Scientist: The target is a translation elongation factor-like protein from a Candidatus Diapherotrites archaeon. What is the site like?

Colleague: It is mostly strands and adjoining loops, with a hydrophobic patch beside charged residues.

Scientist: Here is the target: MDTENVVVEVGEVYNIKGIGIVIGAKIINGVLKPSMKASINGKNAIVRIIEDRGLKLLQARTGENVAVNLYGIERQDIQKGSQIEFT

And the starting nanobody: QVQLQESGGGLVQAGGSLRLSCAASGSTLSNYSVGWYRQAPGKEREQVAGILSSGSTYYADSVKGRFTISRDNDTVYLQMNSLKPEDTAVYYCAAGPGSGGLINGNPEYWGQGTQVTVSS

Predicted structure:
């Protein structure tokens, strides 16, 4: 049975001019893909771009450490060290 | 494959300015994001500013309005104005490939650091 629970651990969090919120993310469980959503502080955080070492990725699997651009949240909504579930 | 060398550090009085440079050799920085980090004695290293391969910039809240990062060919600069004693630290440049190269927790290349000391 395949699980739909995607969990990431948040590394550094940046608000980058021209891009918005970007986090370092270690995939703890599941497979992260663009367009997945998480509820953070009552807001919908939406995965826009996943990148590893300069390459845009179609997905990130458990064990990978990637950069993730998120829509829909502010810098203060998310902190280093937290875990986030995406669906 | 890329070697980074910082320059421009030194002793300056509070309110003064310094311009740090980060020069690359061995390869170009055009496909790299470059960041400036600093570490004061007894404190954790913190990112101060970054410039992505796209040209988009990032600044820590503690330096916004005072510091400006810029890029000219294979050299990245940090203009540091209105310096305060709390800006005293070793400043490092670091580079990672692509737009996320500073953020995924492991910039590929680091300089050796340059001391900035701000006296009152």
């Amino acid at each position: 049975m395949d699980t739909e629970n995607v969990v990431v651990e948040v590394g550094e969090v940046y608000n980058i001019k021209g891009i918005g919120i970007v986090i370092g993310a270690k995939i703890i469980n599941g497979v992260l893909k663009p367009s997945m959503k998480a509820s953070i502080n009552g807001k919908n955080a939406i995965v826009r771009i996943i990148e590893d070492r300069g390459l845009k990725l179609l997905q990130a699997r458990t064990g990978e450490n990637v950069a993730v651009n998120l829509y829909g949240i502010e810098r203060q909504d998310i902190q280093k060290g937290s875990q986030i579930e995406f669906t | 494959q890329v070697q980074l060398q910082e320059s421009g550090g030194g002793l300056v009085q509070a309110g003064g300015s310094l311009r740090l440079s980060c020069a690359a050799s061995g390869s170009t920085l055009s496909n790299y994001s470059v960041g400036w980090y600093r570490q004061a004695p007894g404190k954790e290293r913190e990112q101060v500013a970054g410039i992505l391969s796209s040209g988009s910039t990032y600044y820590a809240d503690s330096v916004k309005g005072r510091f400006t990062i810029s890029r000219d060919n294979d050299t990245v600069y940090l203009q540091m104005n209105s310096l305060k004693p709390e800006d005293t630290a070793v400043y490092y440049c670091a580079a990672g490939p692509g737009s996320g190269g500073l953020i995924n927790g492991n910039p590929e290349y680091w300089g050796q650091g340059t001391q900035v000391t701000v006296s009152s």

Colleague: Numbering is sequential along each chain, with no antibody scheme. Every structure and binding outcome here is computed rather than measured. Each mutant is compared with the parent, the best binder so far.

Scientist: How does N104→V, in CDR3, change predicted affinity?

Colleague: It falls. The binder's N104 rests against target V66, and with valine there is no reliable pose. A hydrophobic neighbor apparently doesn't guarantee that a hydrophobic replacement fits.

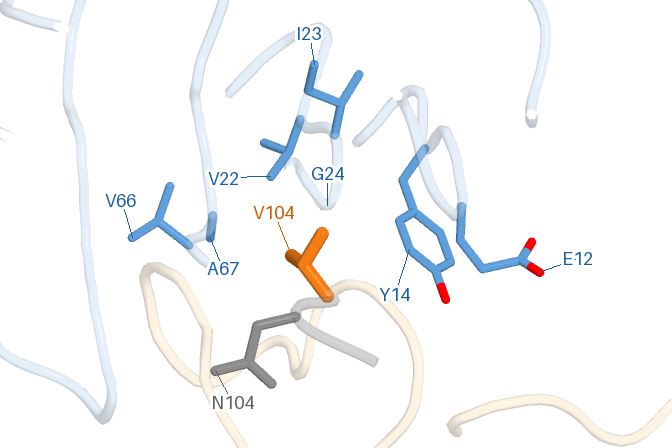
N104→V near target V22, G24 and V66, with the old side chain gray, the new one orange and target residues blue. These views use one predicted model apiece and draw its polar contacts as dashes; a bond that most other predictions lack is treated as absent in the text.

Scientist: Does N104→L strengthen or weaken the complex?

Colleague: It is predicted to weaken it, and the placement is again uncertain. Leucine is close to asparagine in shape, so the polar amide may be what matters beside target V66.

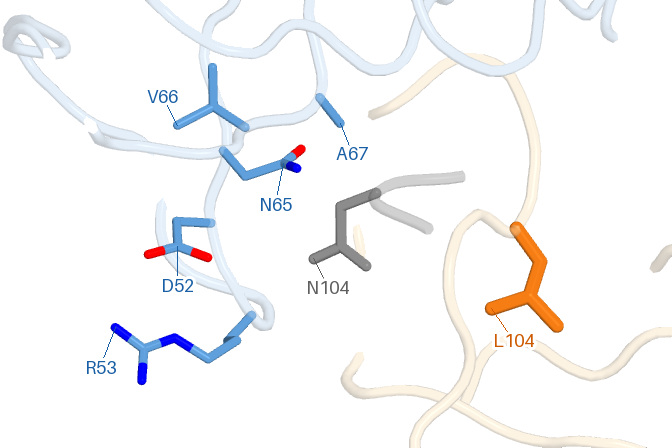
N104→L, overlaid on the parent's pose, near target N65, V66 and A67.

Scientist: Does Y58→R, in CDR2, make it bind better?

Colleague: No, predicted binding is worse. The tyrosine lies against target Y14 and I16, while the arginine mutant has no dependable pose. A flexible, charged chain probably covers that patch less well than a ring.

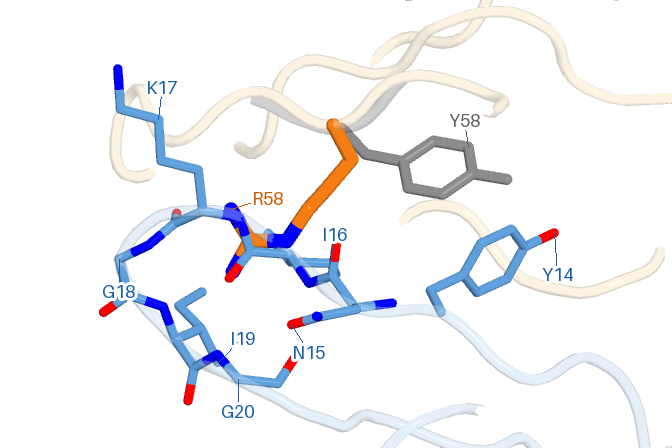
Y58→R, overlaid on the parent's pose, near target Y14, I16 and K17.

Scientist: Imagine the parent with only P97→W, in CDR3. How would affinity compare?

Colleague: It is expected to be lower. Proline touches target R53 and makes a backbone hydrogen bond with target G54. Tryptophan's position is unresolved, but it adds bulk and removes a constraint that may shape the loop.

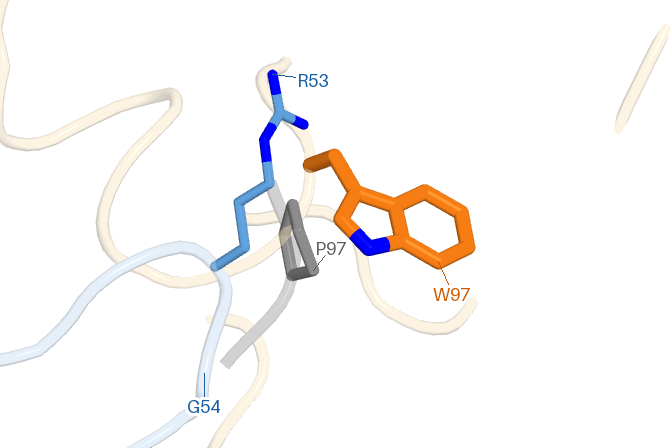
P97→W beside target R53 and G54.

Scientist: Does L52→E, in CDR2, improve complementarity?

Colleague: No, modelled binding worsens. Leucine sits against target I16. The mutant can't be placed with confidence, but burying a carboxylate there would plausibly be costly.

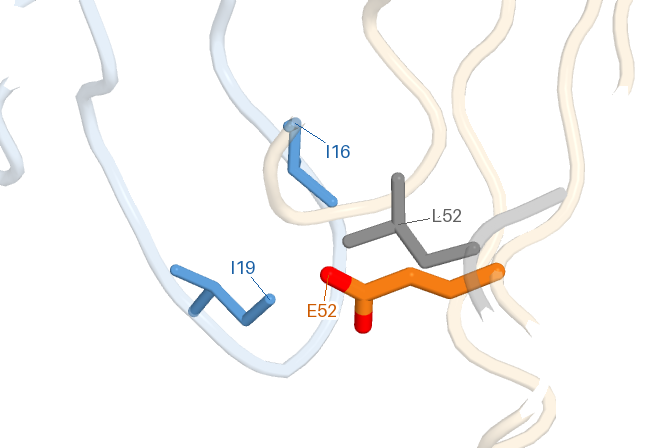
L52→E, overlaid on the parent's pose, near target I16 and I19.

Scientist: Describe the effect of S99→V + N106→S + E108→D, all in CDR3.

Colleague: Predicted affinity rises, making this the new parent. Serine 99 hydrogen-bonds to target E51; valine does so through its backbone and also nestles against target I16 and V22. Positions 106 and 108, previously without steady contacts, engage target R53 through the S106 backbone and a D108 salt bridge. The binder's I103 reaches target G24, though its Q47 loses a hydrogen bond to target Y14 and its L52 leaves target I16. No single mutation can take the credit.

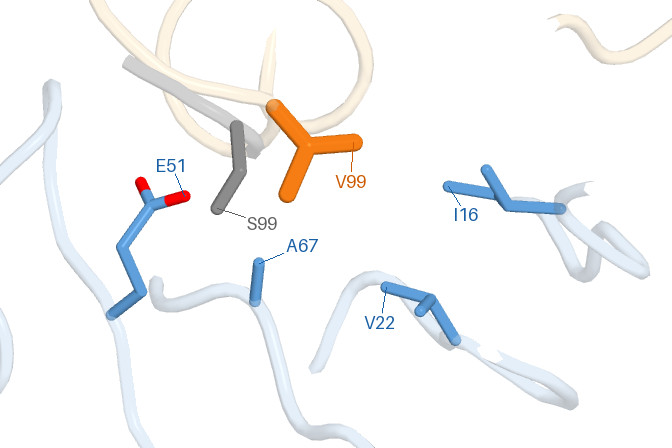
S99→V among target I16, V22, E51 and A67.

Scientist: Is the complex stronger or weaker with V99→L?

Colleague: Weaker, in the prediction. Leucine keeps target V22 and the backbone bond to E51, but trades I16 for I19. The binder's Q47 and N104 gain hydrogen bonds to target Y14 and D52, while its I103 loses target G24. The longer side chain may nudge the loop out of position.

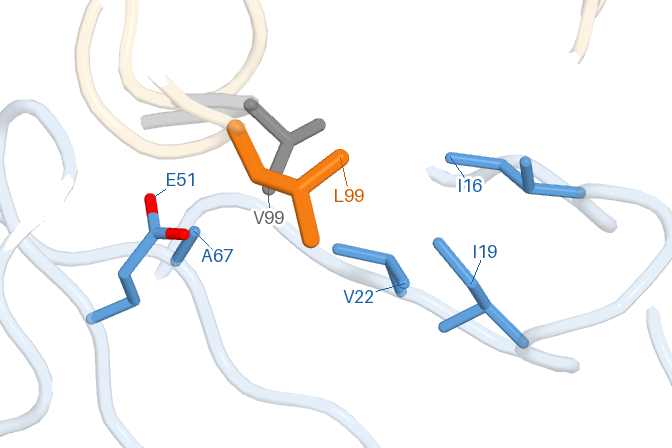
V99→L near target I16, I19, V22 and E51.

Scientist: Is binding any better with G100→Y, in CDR3?

Colleague: No, it is computed to be worse. Tyrosine keeps glycine's backbone bond to target E51 and spreads over target V22, I49, E51, A67 and N69, with neighboring residues adding contacts too. But the binder's T57 loses its backbone bond to target K17, P97 leaves target R53, and V99 leaves target I16. Accommodating the ring seems to cost more than it brings.

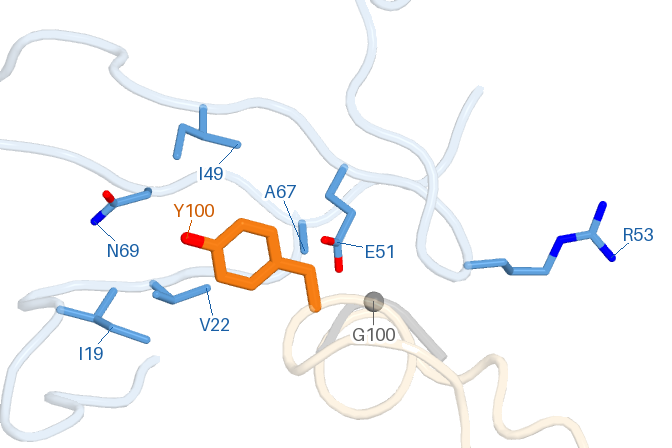
G100→Y near target V22, I49, E51, A67 and N69.

Scientist: How would a version with Y58→F + Y59→R + G100→N compare?

Colleague: Its predicted affinity is much lower. In the parent, Y58 covers target Y14 and I16, Y59 only grazes Y14, and G100 bonds to target E51. With no trustworthy pose and the mutations combined, the blame can't be assigned.

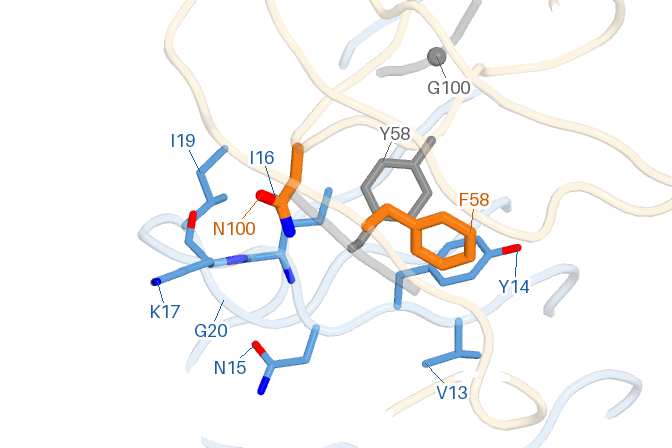
Y58→F and G100→N, overlaid on the parent's pose, with target Y14, I16 and K17.

Scientist: Does G100→M improve the fit?

Colleague: No, modelled binding worsens sharply, and no convincing pose emerges. Like tyrosine, methionine may be too large and hydrophobic for this spot beside target E51.

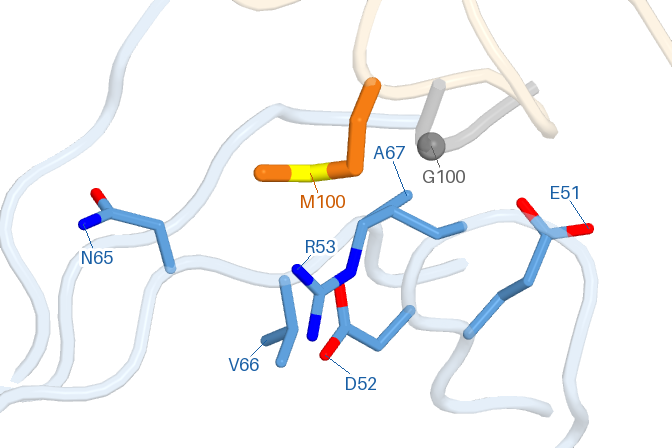
G100→M near target E51, D52, V66 and A67.

Scientist: What happens with G98→S + I103→V + S106→P, all in CDR3?

Colleague: Predicted affinity falls steeply, leaving the pose uncertain. The parent's G98 brushes target E51 and G54, I103 packs against target Y14, V22, I23, G24 and A67, and S106 bonds to target R53. Shortening the isoleucine or restricting the backbone could each hurt; this mutant can't separate them.

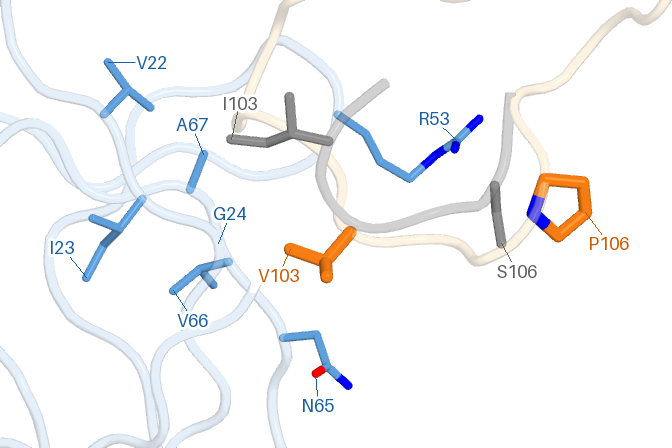
I103→V and S106→P, overlaid on the parent's pose, near target V22, G24, R53 and A67.

Scientist: Does G98→P strengthen or weaken the complex?

Colleague: It is predicted to weaken it greatly, with no settled pose. Glycine hardly contacts target E51 and G54, so its value may lie in a backbone shape that proline can't adopt.

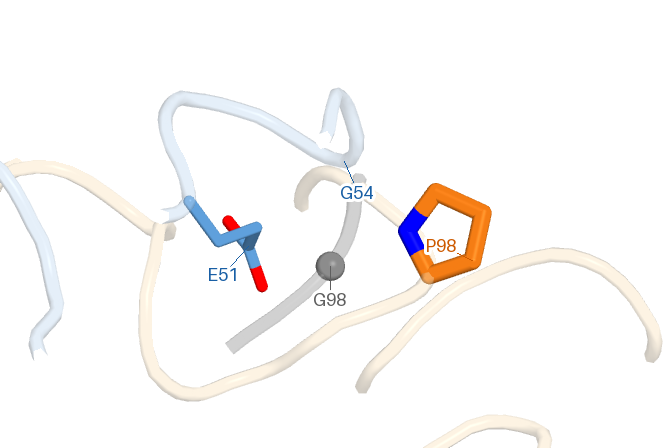
G98→P, overlaid on the parent's pose, beside target E51 and G54.

Scientist: Does P97→S help binding?

Colleague: No, predicted binding drops. The mutant's placement is unreliable, so the fate of the contacts with target R53 and G54 is unknown. Since both a small and a large replacement fare worse, proline's rigidity is probably useful.

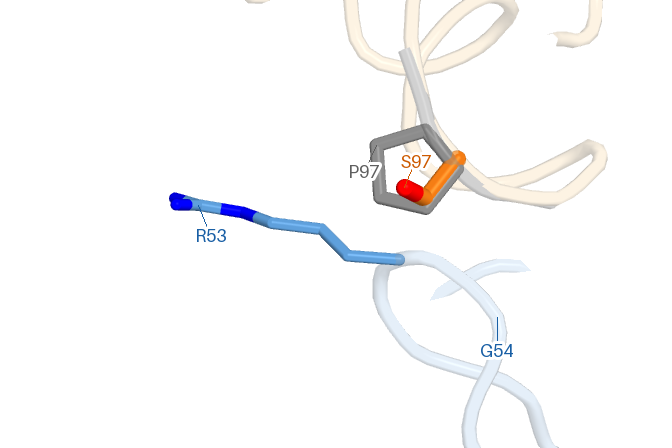
P97→S beside target R53 and G54.

Scientist: Suppose the parent carries Y58→Q + G98→D + N104→G. How does it compare?

Colleague: Expected affinity is far lower, without a credible pose. It removes the ring on target Y14 and I16, adds an acid where glycine skims target E51, and deletes an amide that, in this parent, hydrogen-bonds to the target's V66 backbone. Any of these could contribute.

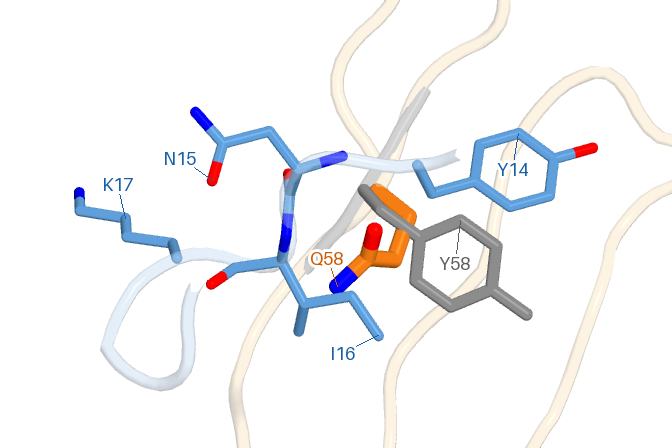
Y58→Q, overlaid on the parent's pose, near target Y14, I16 and K17.

Scientist: Does G96→A, in CDR3, improve complementarity?

Colleague: Yes, modelled binding improves, and this becomes the parent. Neither residue steadily touches the target. The binder's L52 regains target I16, while its V99 leaves target I16 and V22 and its S106 loses the bond to target R53. Those contacts don't explain the gain; alanine may steady the base of the loop.

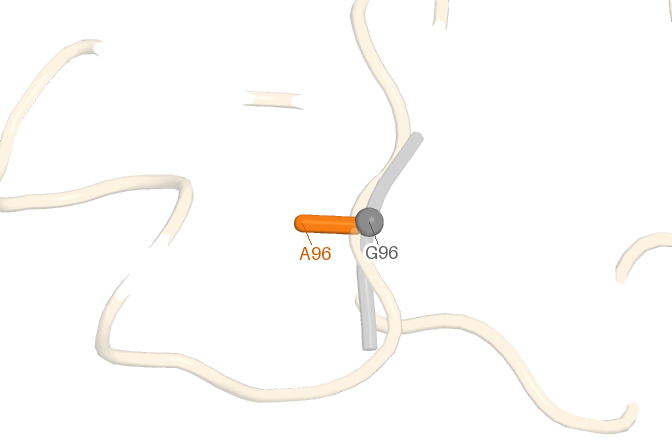
G96→A, with no target residue close enough to be drawn.

Scientist: How does V99→L change affinity in this parent?

Colleague: Predicted affinity falls a long way. Valine offers just its backbone bond to target E51; leucine keeps that and reaches target I16 and V22. Yet the binder's L52 loses target I16 and its T57 loses the backbone bond to target K17. Again the extra length seems to disturb contacts elsewhere, here in CDR2.

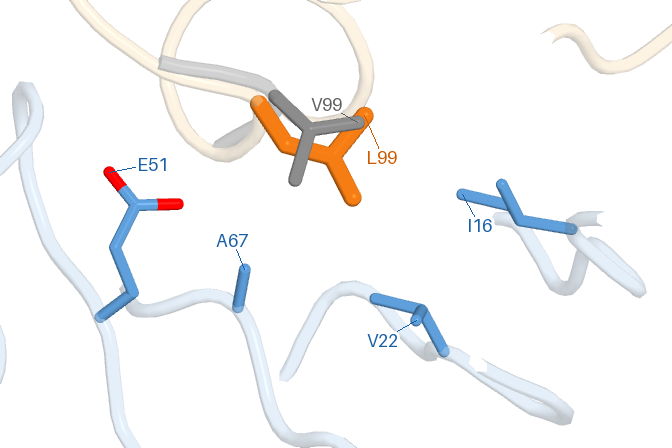
V99→L among target I16, V22, E51 and A67.

Scientist: Does N104→G alone make the complex stronger or weaker?

Colleague: Weaker, as modelled. The hydrogen bond to the target's V66 backbone goes, and glycine only skims target G24, N65, V66 and A67. The binder's P97 regains its bond to target G54, but L52 and I103 lose target I16 and G24. Together with valine and leucine, this suggests the amide is important.

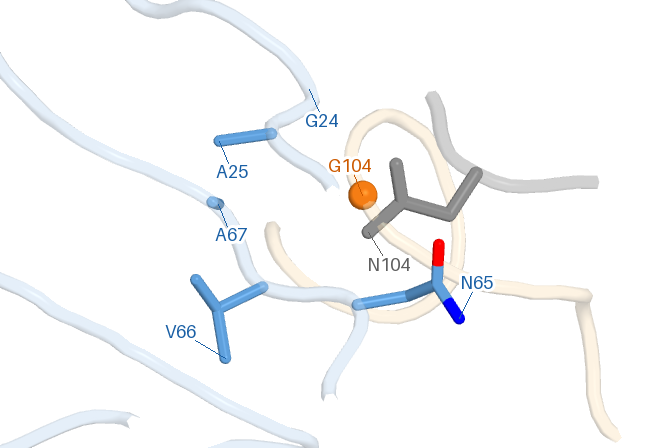
N104→G near target G24, N65, V66 and A67.

Scientist: Does G100→N alone make it bind better?

Colleague: Yes, predicted binding goes up, and the mutation is kept. Asparagine retains the backbone bond to target E51, fits against target E51, V66 and A67, and hydrogen-bonds to target D52 and the backbones of N65 and A67. A compact amide seems to suit these polar groups where tyrosine and methionine don't. Its earlier poor showing may reflect the accompanying mutations or the different parent.

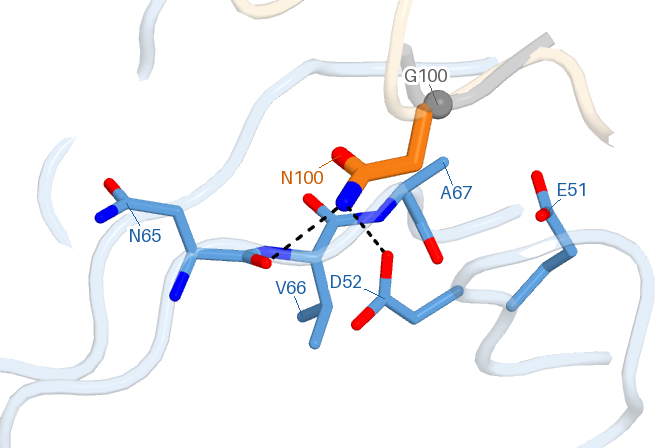
G100→N among target E51, D52, N65, V66 and A67.

Scientist: Which design is best overall?

Colleague: That one, carrying G96→A + S99→V + G100→N + N106→S + E108→D. It is predicted to bind far better than the start, with a confidently modelled interface. Its sequence is: QVQLQESGGGLVQAGGSLRLSCAASGSTLSNYSVGWYRQAPGKEREQVAGILSSGSTYYADSVKGRFTISRDNDTVYLQMNSLKPEDTAVYYCAAAPGVNGLINGSPDYWGQGTQVTVSS

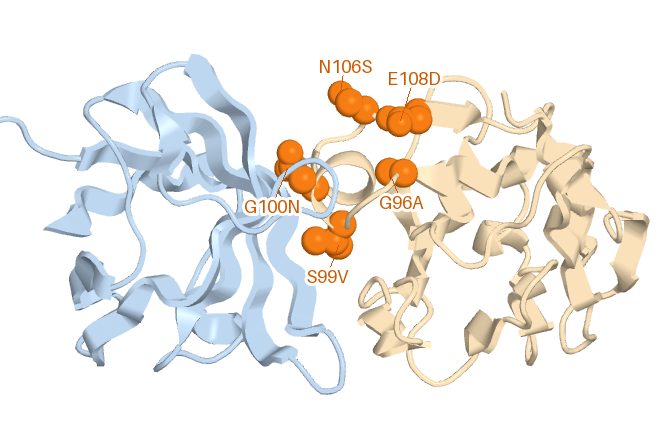
The final complex, with the target pale blue, the binder pale orange and side chains that differ from the start as orange spheres.

Scientist: So what does this target want from a binder?

Colleague: The predictions favor hydrophobic cover for target Y14 and I16, from the binder's L52, Y58 and I103, with S56 and T57 bonding to the target's K17 backbone. In CDR3 they favor proline at 97 against target R53, backbone bonds from 99 and 100 to target E51, and asparagines at 100 and 104 to meet the target's backbone from N65 to A67. Alanine at 96, glycine at 98 and valine at 99 may help shape that loop. S106 and D108 are never tested alone and make no steady final contacts.

The predictions disfavor charge at 52 or 58, proline at 98, leucine at 99, large hydrophobic side chains at 100, and losing the amide at 104. Extra contacts from a bulkier residue seem not to pay when they displace existing ones.